# Designing a minibinder against a creatininase family protein

The target is a creatininase family protein from Bacillota. The surface that the binder covers is built from helices and adjoining loops, with methionine, leucine and phenylalanine side chains lying among glutamates and other polar groups.

Target sequence: MSNREYLLEQMNWPTIKEKIEAGMDTVIICTASVEQHGHHLSELTDTVIGQEVALRVAEKLGNALVSPVIRPGLSEHHMPMAGSITLRPEIYRGIIEDFVTGYKSHGFKKIIIFSSHGGNFNENEKIVKELKEVHPDIQLSSALSLTRLMELMAQFEKKYGLVEGSCAHGGAMETSVMLHIAPNQVDMDKAKAGYVGPMTEEVLNKLFNQGIVGITEVGIMGDPTKAKAEWGEYFLDLFSDEIVKAVRDEFYFQNA

Starting binder, 63 residues: RKKFNLGYPLSYLFMYAYRRYKNTDKTEEAKKYFKLVIKVAKKEGDEELAELAQAYLDDLESR

Modelled complex:
């Protein structure tokens, strides 16, 4: 009930049609994952976080509806750990293309694609760039750049006195958000620090050749042990505000 | 042969380089890591990321 105002998957088709015709012609698509997040977080983590961010973006924009979260994503480096599922890049691209084509056919004029999973960012930027050429009659955004994502992570670390690398995967940031919005999916008794060190050529080679298990047996890149629920609220506002700002600026420039 | 796609590891390396780029005390590290991003991205056929990393490297080298 609380999310029926925005979540397309909770509406019947006449309601969706009426909302689009009334001017709610922006759709927000989050791409997430099905992947390990260490011993203390569920494999639904990216999906739960992504849906919450999407709902906050929709509320702040005022003219937007929220698509079902797309998952699995691109999680090949997590595959050695049980429960993780990756898509082939061509299948991942095809799913996004079909969502865009489908929503365009229903009358959506603006489509925002963002990711709650770091592994999807680079591919999403490429996909959206290509789709802009295919669909010049609608406005498309990949929302945040890689540099902007890094700045948000660094800002979080600085705000809470955390060392660099505390938040790369299943660390302080994601754990804090999950403690805030889905505490029943967090087991802090099992929280352990993972890899928190420099990006050496050796570490990079292990990531490429062995996946995340090559550099951390717990599956974490970061340190979740200091996570706090109130830090989660800060990040959710930060991330959603940044998406809103980036999208408004981009759609203004596109003048569609 | 490689076990894993370029997505997350290469993006993470780029973000690591960029963090040093934003810190004027870390300019030489930033150059080192952007060169590594370019090398790996070209080898893996990611021309767009290679071009982006090159632009940051060029900026650093012009200072």
């Amino acid at each position: 009930m609380s999310n029926r105002e925005y979540l397309l998957e909770q509406m019947n088709w006449p309601t969706i049609k009426e909302k689009i015709e009334a001017g709610m012609d922006t759709v927000i698509i989050c791409t997430a994952s099905v992947e390990q997040h260490g011993h203390h977080l569920s494999e639904l983590t990216d999906t739960v976080i992504g849906q919450e961010v999407a709902l906050r973006v929709a509320e702040k924009l005022g003219n937007a509806l929220v698509s079902p979260v797309i998952r699995p994503g691109l999680s090949e480096h997590h595959m050695p750990m049980a429960g993780s599922i990756t898509l082939r890049p061509e299948i991942y691209r095809g799913i996004i293309e079909d969502f865009v084509t489908g929503y365009k056919s229903h009358g959506f004029k603006k489509i925002i694609i963002f990711s709650s999973h770091g592994g999807n960012f680079n591919e999403n930027e490429k996909i959206v760039k290509e789709l802009k050429e295919v669909h010049p009659d609608i406005q498309l955004s990949s929302a945040l750049s890689l540099t902007r994502l890094m700045e948000l992570m660094a800002q979080f670390e600085k705000k809470y006195g955390l060392v660099e690398g505390s938040c790369a995967h299943g660390g302080a940031m994601e754990t804090s958000v999950m403690l805030h919005i889905a505490p029943n999916q967090v087991d802090m008794d099992k929280a352990k620090a993972g890899y928190v060190g420099p990006m050496t050529e050796e570490v990079l080679n292990k990531l490429f050749n062995q996946g995340i298990v090559g550099i951390t047996e717990v599956g974490i890149m970061g340190d979740p042990t200091k996570a706090k629920a109130e830090w989660g609220e800060y990040f959710l506002d930060l991330f959603s505000d940044e998406i809103v700002k980036a999208v408004r600026d981009e759609f203004y420039f596109q003048n569609a | 042969r490689k076990k894993f796609n370029l997505g997350y590891p290469l993006s993470y390396l780029f973000m690591y380089a960029y963090r040093r780029y934003k810190n004027t005390d870390k300019t030489e590290e930033a150059k080192k890591y952007f060169k590594l991003v370019i090398k790996v991205a070209k080898k893996e056929g990611d021309e767009e990321l290679a071009e982006l990393a090159q632009a940051y490297l060029d900026d650093l080298e012009s200072r």

The binder's opening loop lies against target Glu76, His77 and Phe208. Its first helix runs past target Met150, Ala168 and Met199, and its second reaches Leu204 and Phe208. Below, every residue numbered above 63 is the target's.

All structures and binding effects here are computed, and none has been tested experimentally. Each mutant is built on, and compared with, the best design so far, called the template.

## 1. Y18I

Binder Tyr18, in the first helix, rests on target Thr147 and Met150 and hydrogen-bonds to Glu151. Compared with the template, Y18I produces equivalent predicted binding. Isoleucine makes no lasting contact, which suggests that the tyrosine's interactions add little. The template stays.

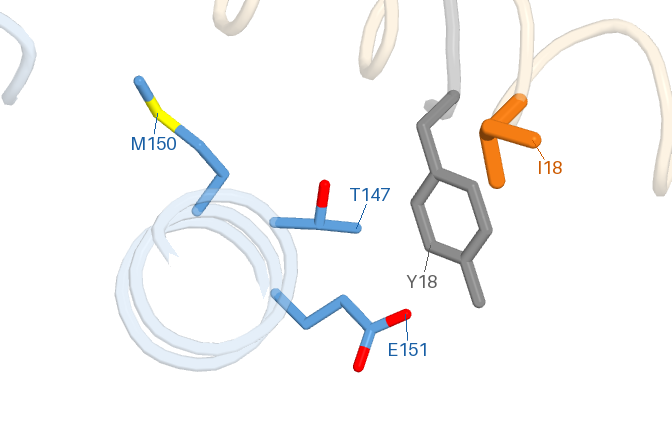
Y18I beside target Thr147, Met150 and Glu151, with the old side chain gray, the new one orange and target residues blue. Throughout, dashed lines are the polar contacts of just the one model drawn; the text goes by what most predictions agree on, which may be fewer bonds.

## 2. L13M+Y33E

Binder Leu13, in the first helix, touches target Leu204, while Tyr33, in the second, hydrogen-bonds to the Met199 backbone. Under L13M+Y33E, the interface is expected to weaken. Met13 shifts to Met199, and Glu33 loses touch with the target. Either change could be responsible, and neither is kept.

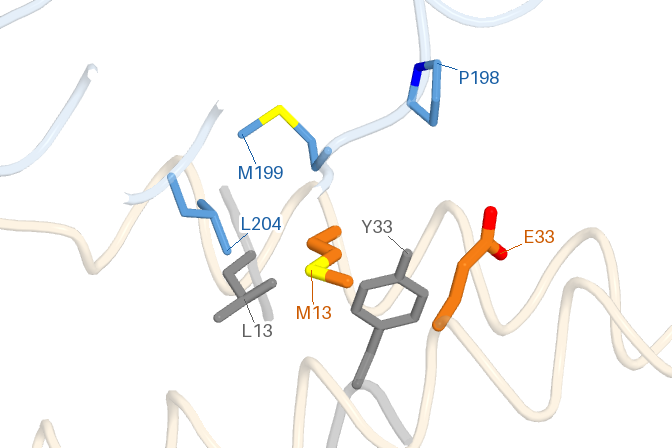
L13M+Y33E with target Pro198, Met199 and Leu204.

## 3. V40W

Binder Val40, in the second helix, meets target Phe208. With V40W, the modeled binder grips the target better. Tryptophan spans Leu204, Asn205 and Phe208, and binder Leu10, Ser11 and Tyr33 gain contacts too. The broad indole probably buries more of this largely nonpolar patch than valine can. This mutant becomes the template.

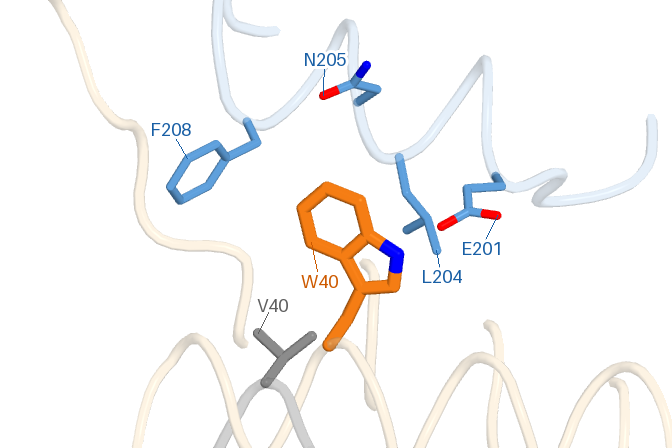
V40W with target Glu201, Leu204, Asn205 and Phe208.

## 4. Y8M+L10M

In the first helix, binder Tyr8 touches target Gly118, Leu146 and Met150 and hydrogen-bonds to the Ala168 backbone, while Leu10 touches Leu204. The prediction for Y8M+L10M is greatly impaired binding. Met8 only grazes the target, and Met10 finds no stable partner. Lost packing and the lost hydrogen bond are plausible causes, though the changes cannot be separated. Both are dropped.

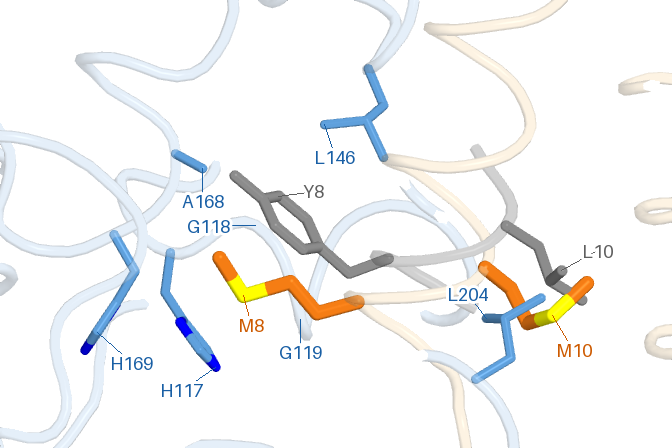
Y8M+L10M with target Gly118, Leu146, Ala168 and Leu204.

## 5. M15F+W40V

Binder Met15, in the first helix, lies on target Thr147, Met150 and Glu151, and Trp40 covers Leu204, Asn205 and Phe208. When it comes to M15F+W40V, predicted binding gets worse. Phe15 trades Thr147 for Ala154, while Val40 merely brushes Leu204. Removing the previously helpful indole is the likelier cause. The template is retained.

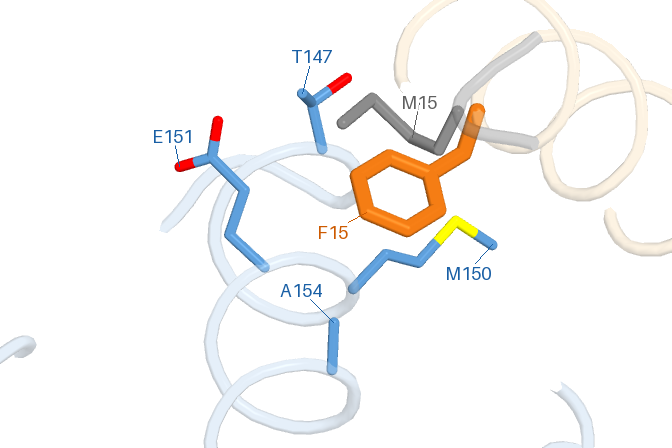
M15F with target Thr147, Met150, Glu151 and Ala154.

## 6. P9M+R19D

In the first helix, binder Pro9 touches target Leu207, while Arg19 touches Ala154 and forms a salt bridge with Glu164. According to the prediction, P9M+R19D binds worse than the template. Met9 adds a contact with Met221, but Asp19 puts a negative charge near Glu164. Repulsion may outweigh any packing gained, although neither change is tested alone. The pair is discarded.

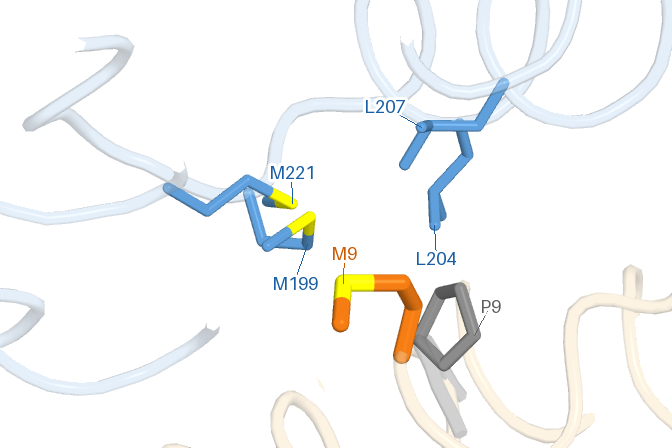
P9M with target Met199, Leu204, Leu207 and Met221.

## 7. Y12F

Binder Tyr12, in the first helix, sits against target Met150, Ala168 and Met199. Y12F produces looser computed binding than the template. The ring now meets Met153 instead of Met199, and binder Leu10 leaves Leu204. Only a hydroxyl is removed, so that group may help seat the ring. Tyr12 stays.

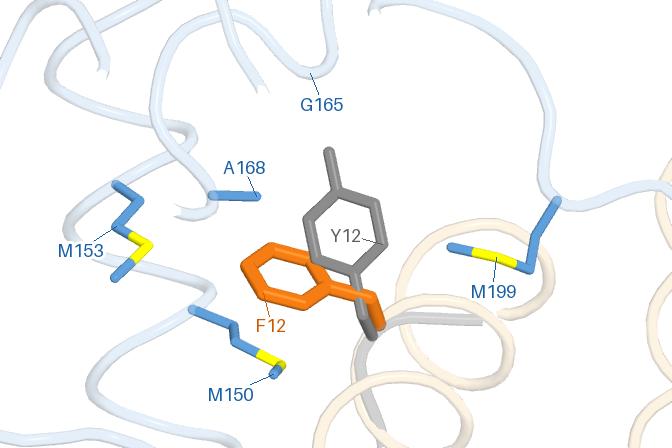
Y12F with target Met150, Met153, Ala168 and Met199.

## 8. S11L+R20F

In the first helix, binder Ser11 touches target Leu146 and Met150, and Arg20 pairs with Glu164. Under S11L+R20F, the modeled interface becomes much weaker. Leu11 keeps serine's partners, Phe20 makes no sustained contact, and binder Tyr8 and Leu10 lose packing. Crowding at position 11, the missing salt bridge, or both may explain the result. Neither change is kept.

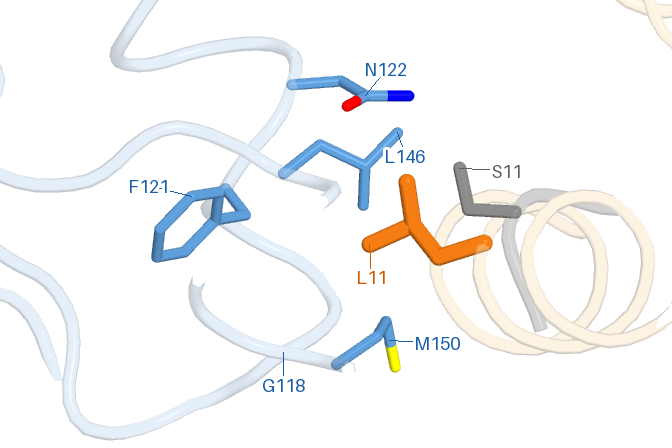
S11L with target Asn122, Leu146 and Met150.

## 9. P9F+Y16Q

Binder Pro9 touches only target Leu207, while Tyr16, two turns along, lies against Glu164 and Pro198. With P9F+Y16Q, the binder is predicted to grip better. Phe9 reaches His77, Met199, Leu207 and Met221, Gln16 retains Glu164, and binder Ser11 gains a hydrogen bond to Asn122. The ring plausibly fills a mostly hydrophobic hollow, but the credit belongs to the pair. Both changes join V40W in the template.

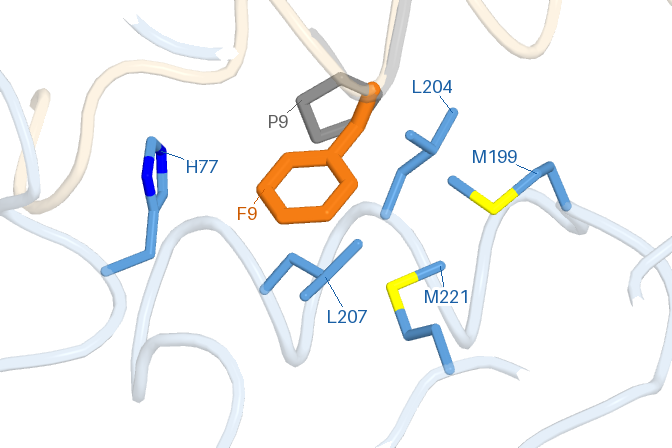
P9F with target His77, Met199, Leu207 and Met221.

## 10. Y8R

Binder Tyr8 still contacts target Gly118, Leu146, Met150 and the Ala168 backbone. The model's answer for Y8R is essentially unaltered binding. Arginine keeps Gly118 and hydrogen-bonds to His78, while binder Tyr12 takes over the bond to Ala168. These polar contacts may offset the lost packing. The template keeps Tyr8.

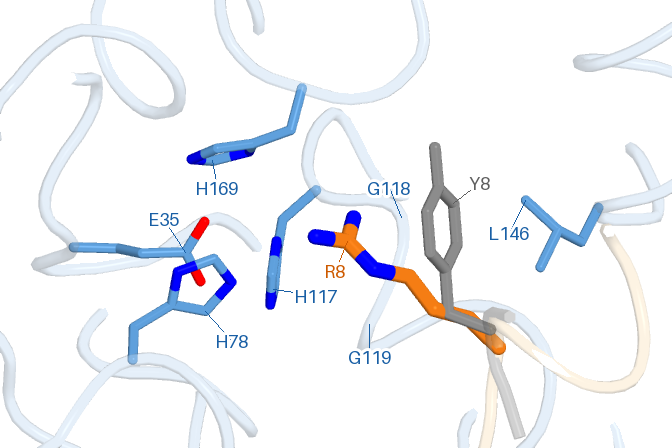
Y8R with target His78, Gly118 and Leu146.

## 11. F4S

Binder Phe4, in the opening loop, nestles among target Glu76, His77, Pro80 and Phe208 through Gly211, with a hydrogen bond between its backbone and that of Phe208. For F4S, computed binding gets worse. Serine just skims Phe208, and the backbone bond disappears. The ring probably anchors the loop between these two target segments, and it is retained.

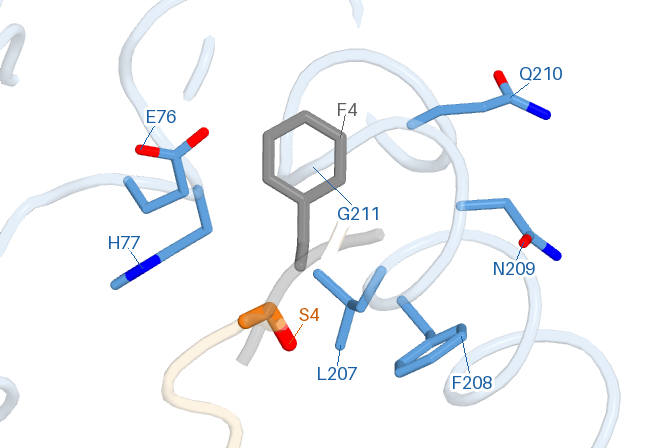
F4S with target Glu76, His77 and Phe208 through Gly211.

## 12. M15F

Binder Met15, against target Thr147, Met150 and Glu151, now changes alone. According to the prediction, M15F binds much like the template. Phenylalanine again exchanges Thr147 for Ala154, apparently an even trade. This points to W40V as the cost in mutant 5, although the template has since changed. Met15 stays.

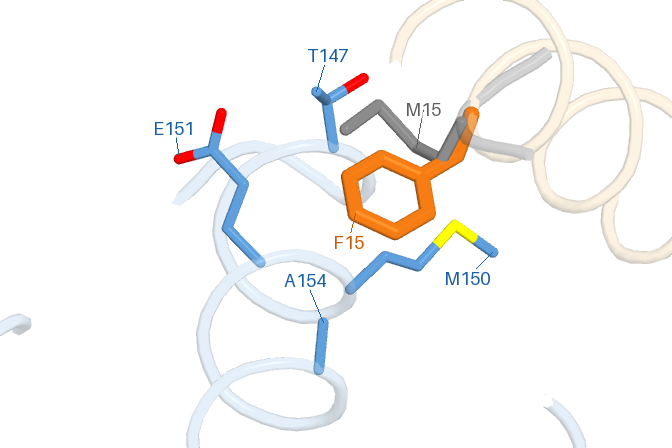
M15F with target Thr147, Met150, Glu151 and Ala154.

## 13. K43F

Binder Lys43, in the second helix, leans on target Phe208. K43F produces predicted binding equivalent to the template's. Phenylalanine touches the same residue, and binder Ser11 loses its bond to Asn122. Lysine's hydrocarbon stem may already supply the useful packing here. The change is not adopted.

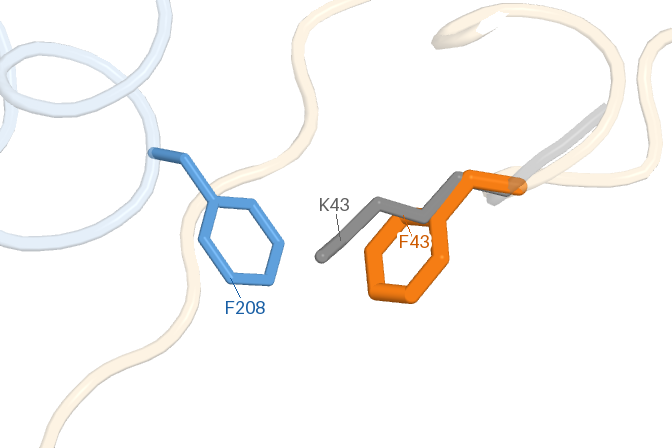
K43F with target Phe208.

## 14. F4Y+K43R

Binder Phe4 bridges the target segments around His77 and Phe208, and Lys43 also touches Phe208. Under F4Y+K43R, the computed interface becomes neither clearly stronger nor weaker. Tyr4 preserves all of phenylalanine's contacts, while Arg43 only brushes Asn205 and Phe208. Keeping the ring at position 4 seems to be enough. The template is unchanged.

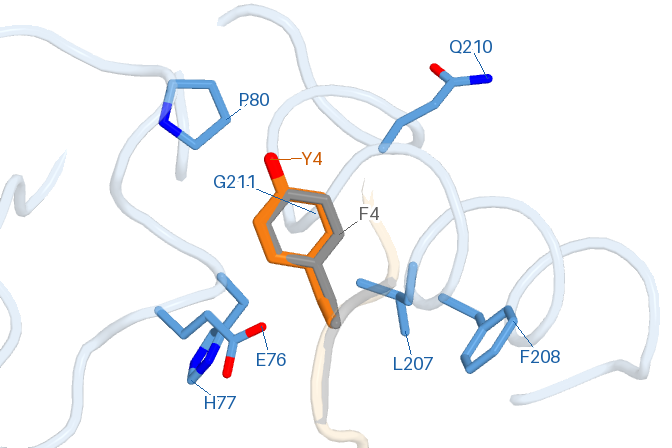
F4Y with target Glu76, His77, Pro80 and Phe208.

## 15. Y12F+K39T

Binder Tyr12 touches target Met150, Ala168 and Met199, and Lys39, in the second helix, forms a salt bridge with Glu201. With Y12F+K39T, the modeled binder grips worse. Phe12 keeps those neighbors, but Thr39 no longer engages the target. The lost charge pair may contribute, though Y12F alone is already unfavorable in mutant 7. Contacts do not fully explain the preference for tyrosine. Both changes are dropped.

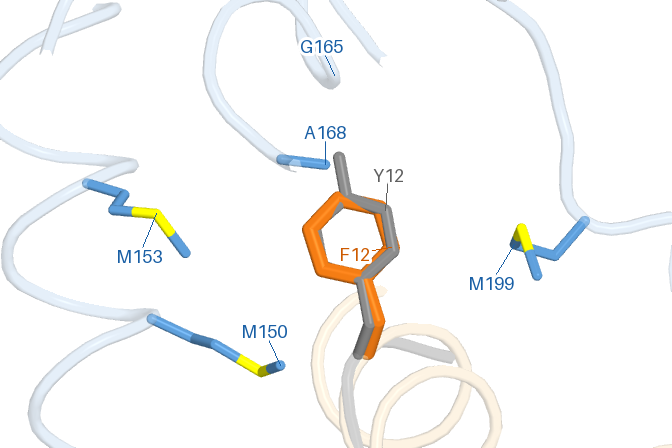
Y12F with target Met150, Ala168 and Met199.

## 16. L6Q+F14Y

Binder Leu6, in the opening loop, rests on target Leu207 and Phe208, and Phe14, in the first helix, on Thr147. The prediction for L6Q+F14Y is impaired binding. Tyr14 keeps its contact, but Gln6 loses Leu207, and Phe208 loses both its backbone bond to binder Phe4 and its contact with Lys43. A polar residue may unsettle the loop, though F14Y could also contribute. Neither is carried forward.

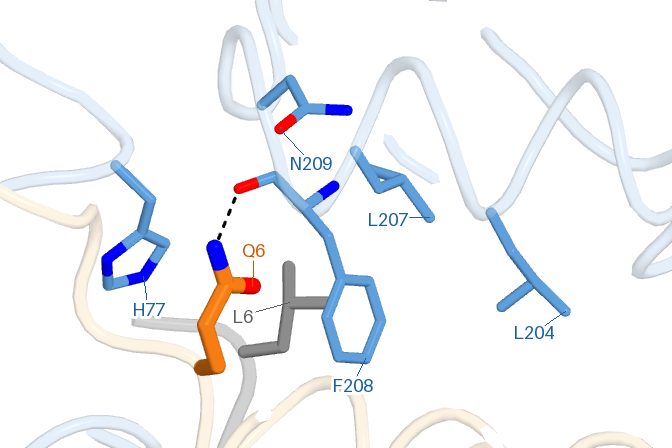
L6Q with target Leu204, Leu207 and Phe208.

## 17. F4Y+N5S

Binder Phe4 lies against target His77, Phe208 and their neighbors, and the Asn5 backbone hydrogen-bonds to Glu76. As for F4Y+N5S, predicted binding stays about where it was. Tyr4 again preserves the ring's contacts, while Ser5 only grazes Glu76 and His77, suggesting that the bond at position 5 is dispensable. The template stands.

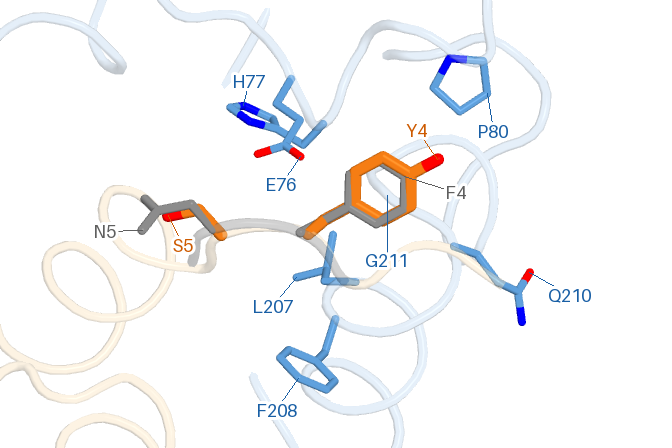
F4Y+N5S with target Glu76, His77, Pro80 and Phe208.

## The resulting design and what the target wants

The best design is mutant 9, which carries P9F+Y16Q+V40W. It has a confidently modeled interface and is predicted to bind far better than the starting binder.

Final sequence: RKKFNLGYFLSYLFMQAYRRYKNTDKTEEAKKYFKLVIKWAKKEGDEELAELAQAYLDDLESR

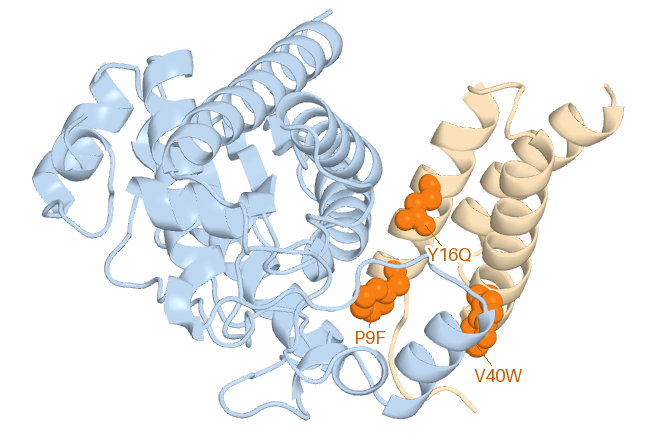
The whole final complex, with the target pale blue, the binder pale orange and side chains that differ from the start as orange spheres.

The predictions favor aromatic anchors around the target helix bearing Leu204, Leu207 and Phe208: phenylalanine or tyrosine at binder position 4, tryptophan at 40, and phenylalanine at 9, the last tested only alongside Gln16. They prefer tyrosine to phenylalanine at 12. At 8, they accept tyrosine or arginine, both large side chains that can donate hydrogen bonds.

Paired changes argue, less certainly, for keeping leucines at binder positions 6, 10 and 13, a small residue at 11, tyrosine at 33, and positive charges facing target Glu164 and Glu201. Binder positions 5, 15, 18 and 43 tolerate the substitutions tried, without predicted gain. The models discourage shrinking the anchors and, more tentatively, making position 6 polar or placing an acidic side chain beside target Glu164.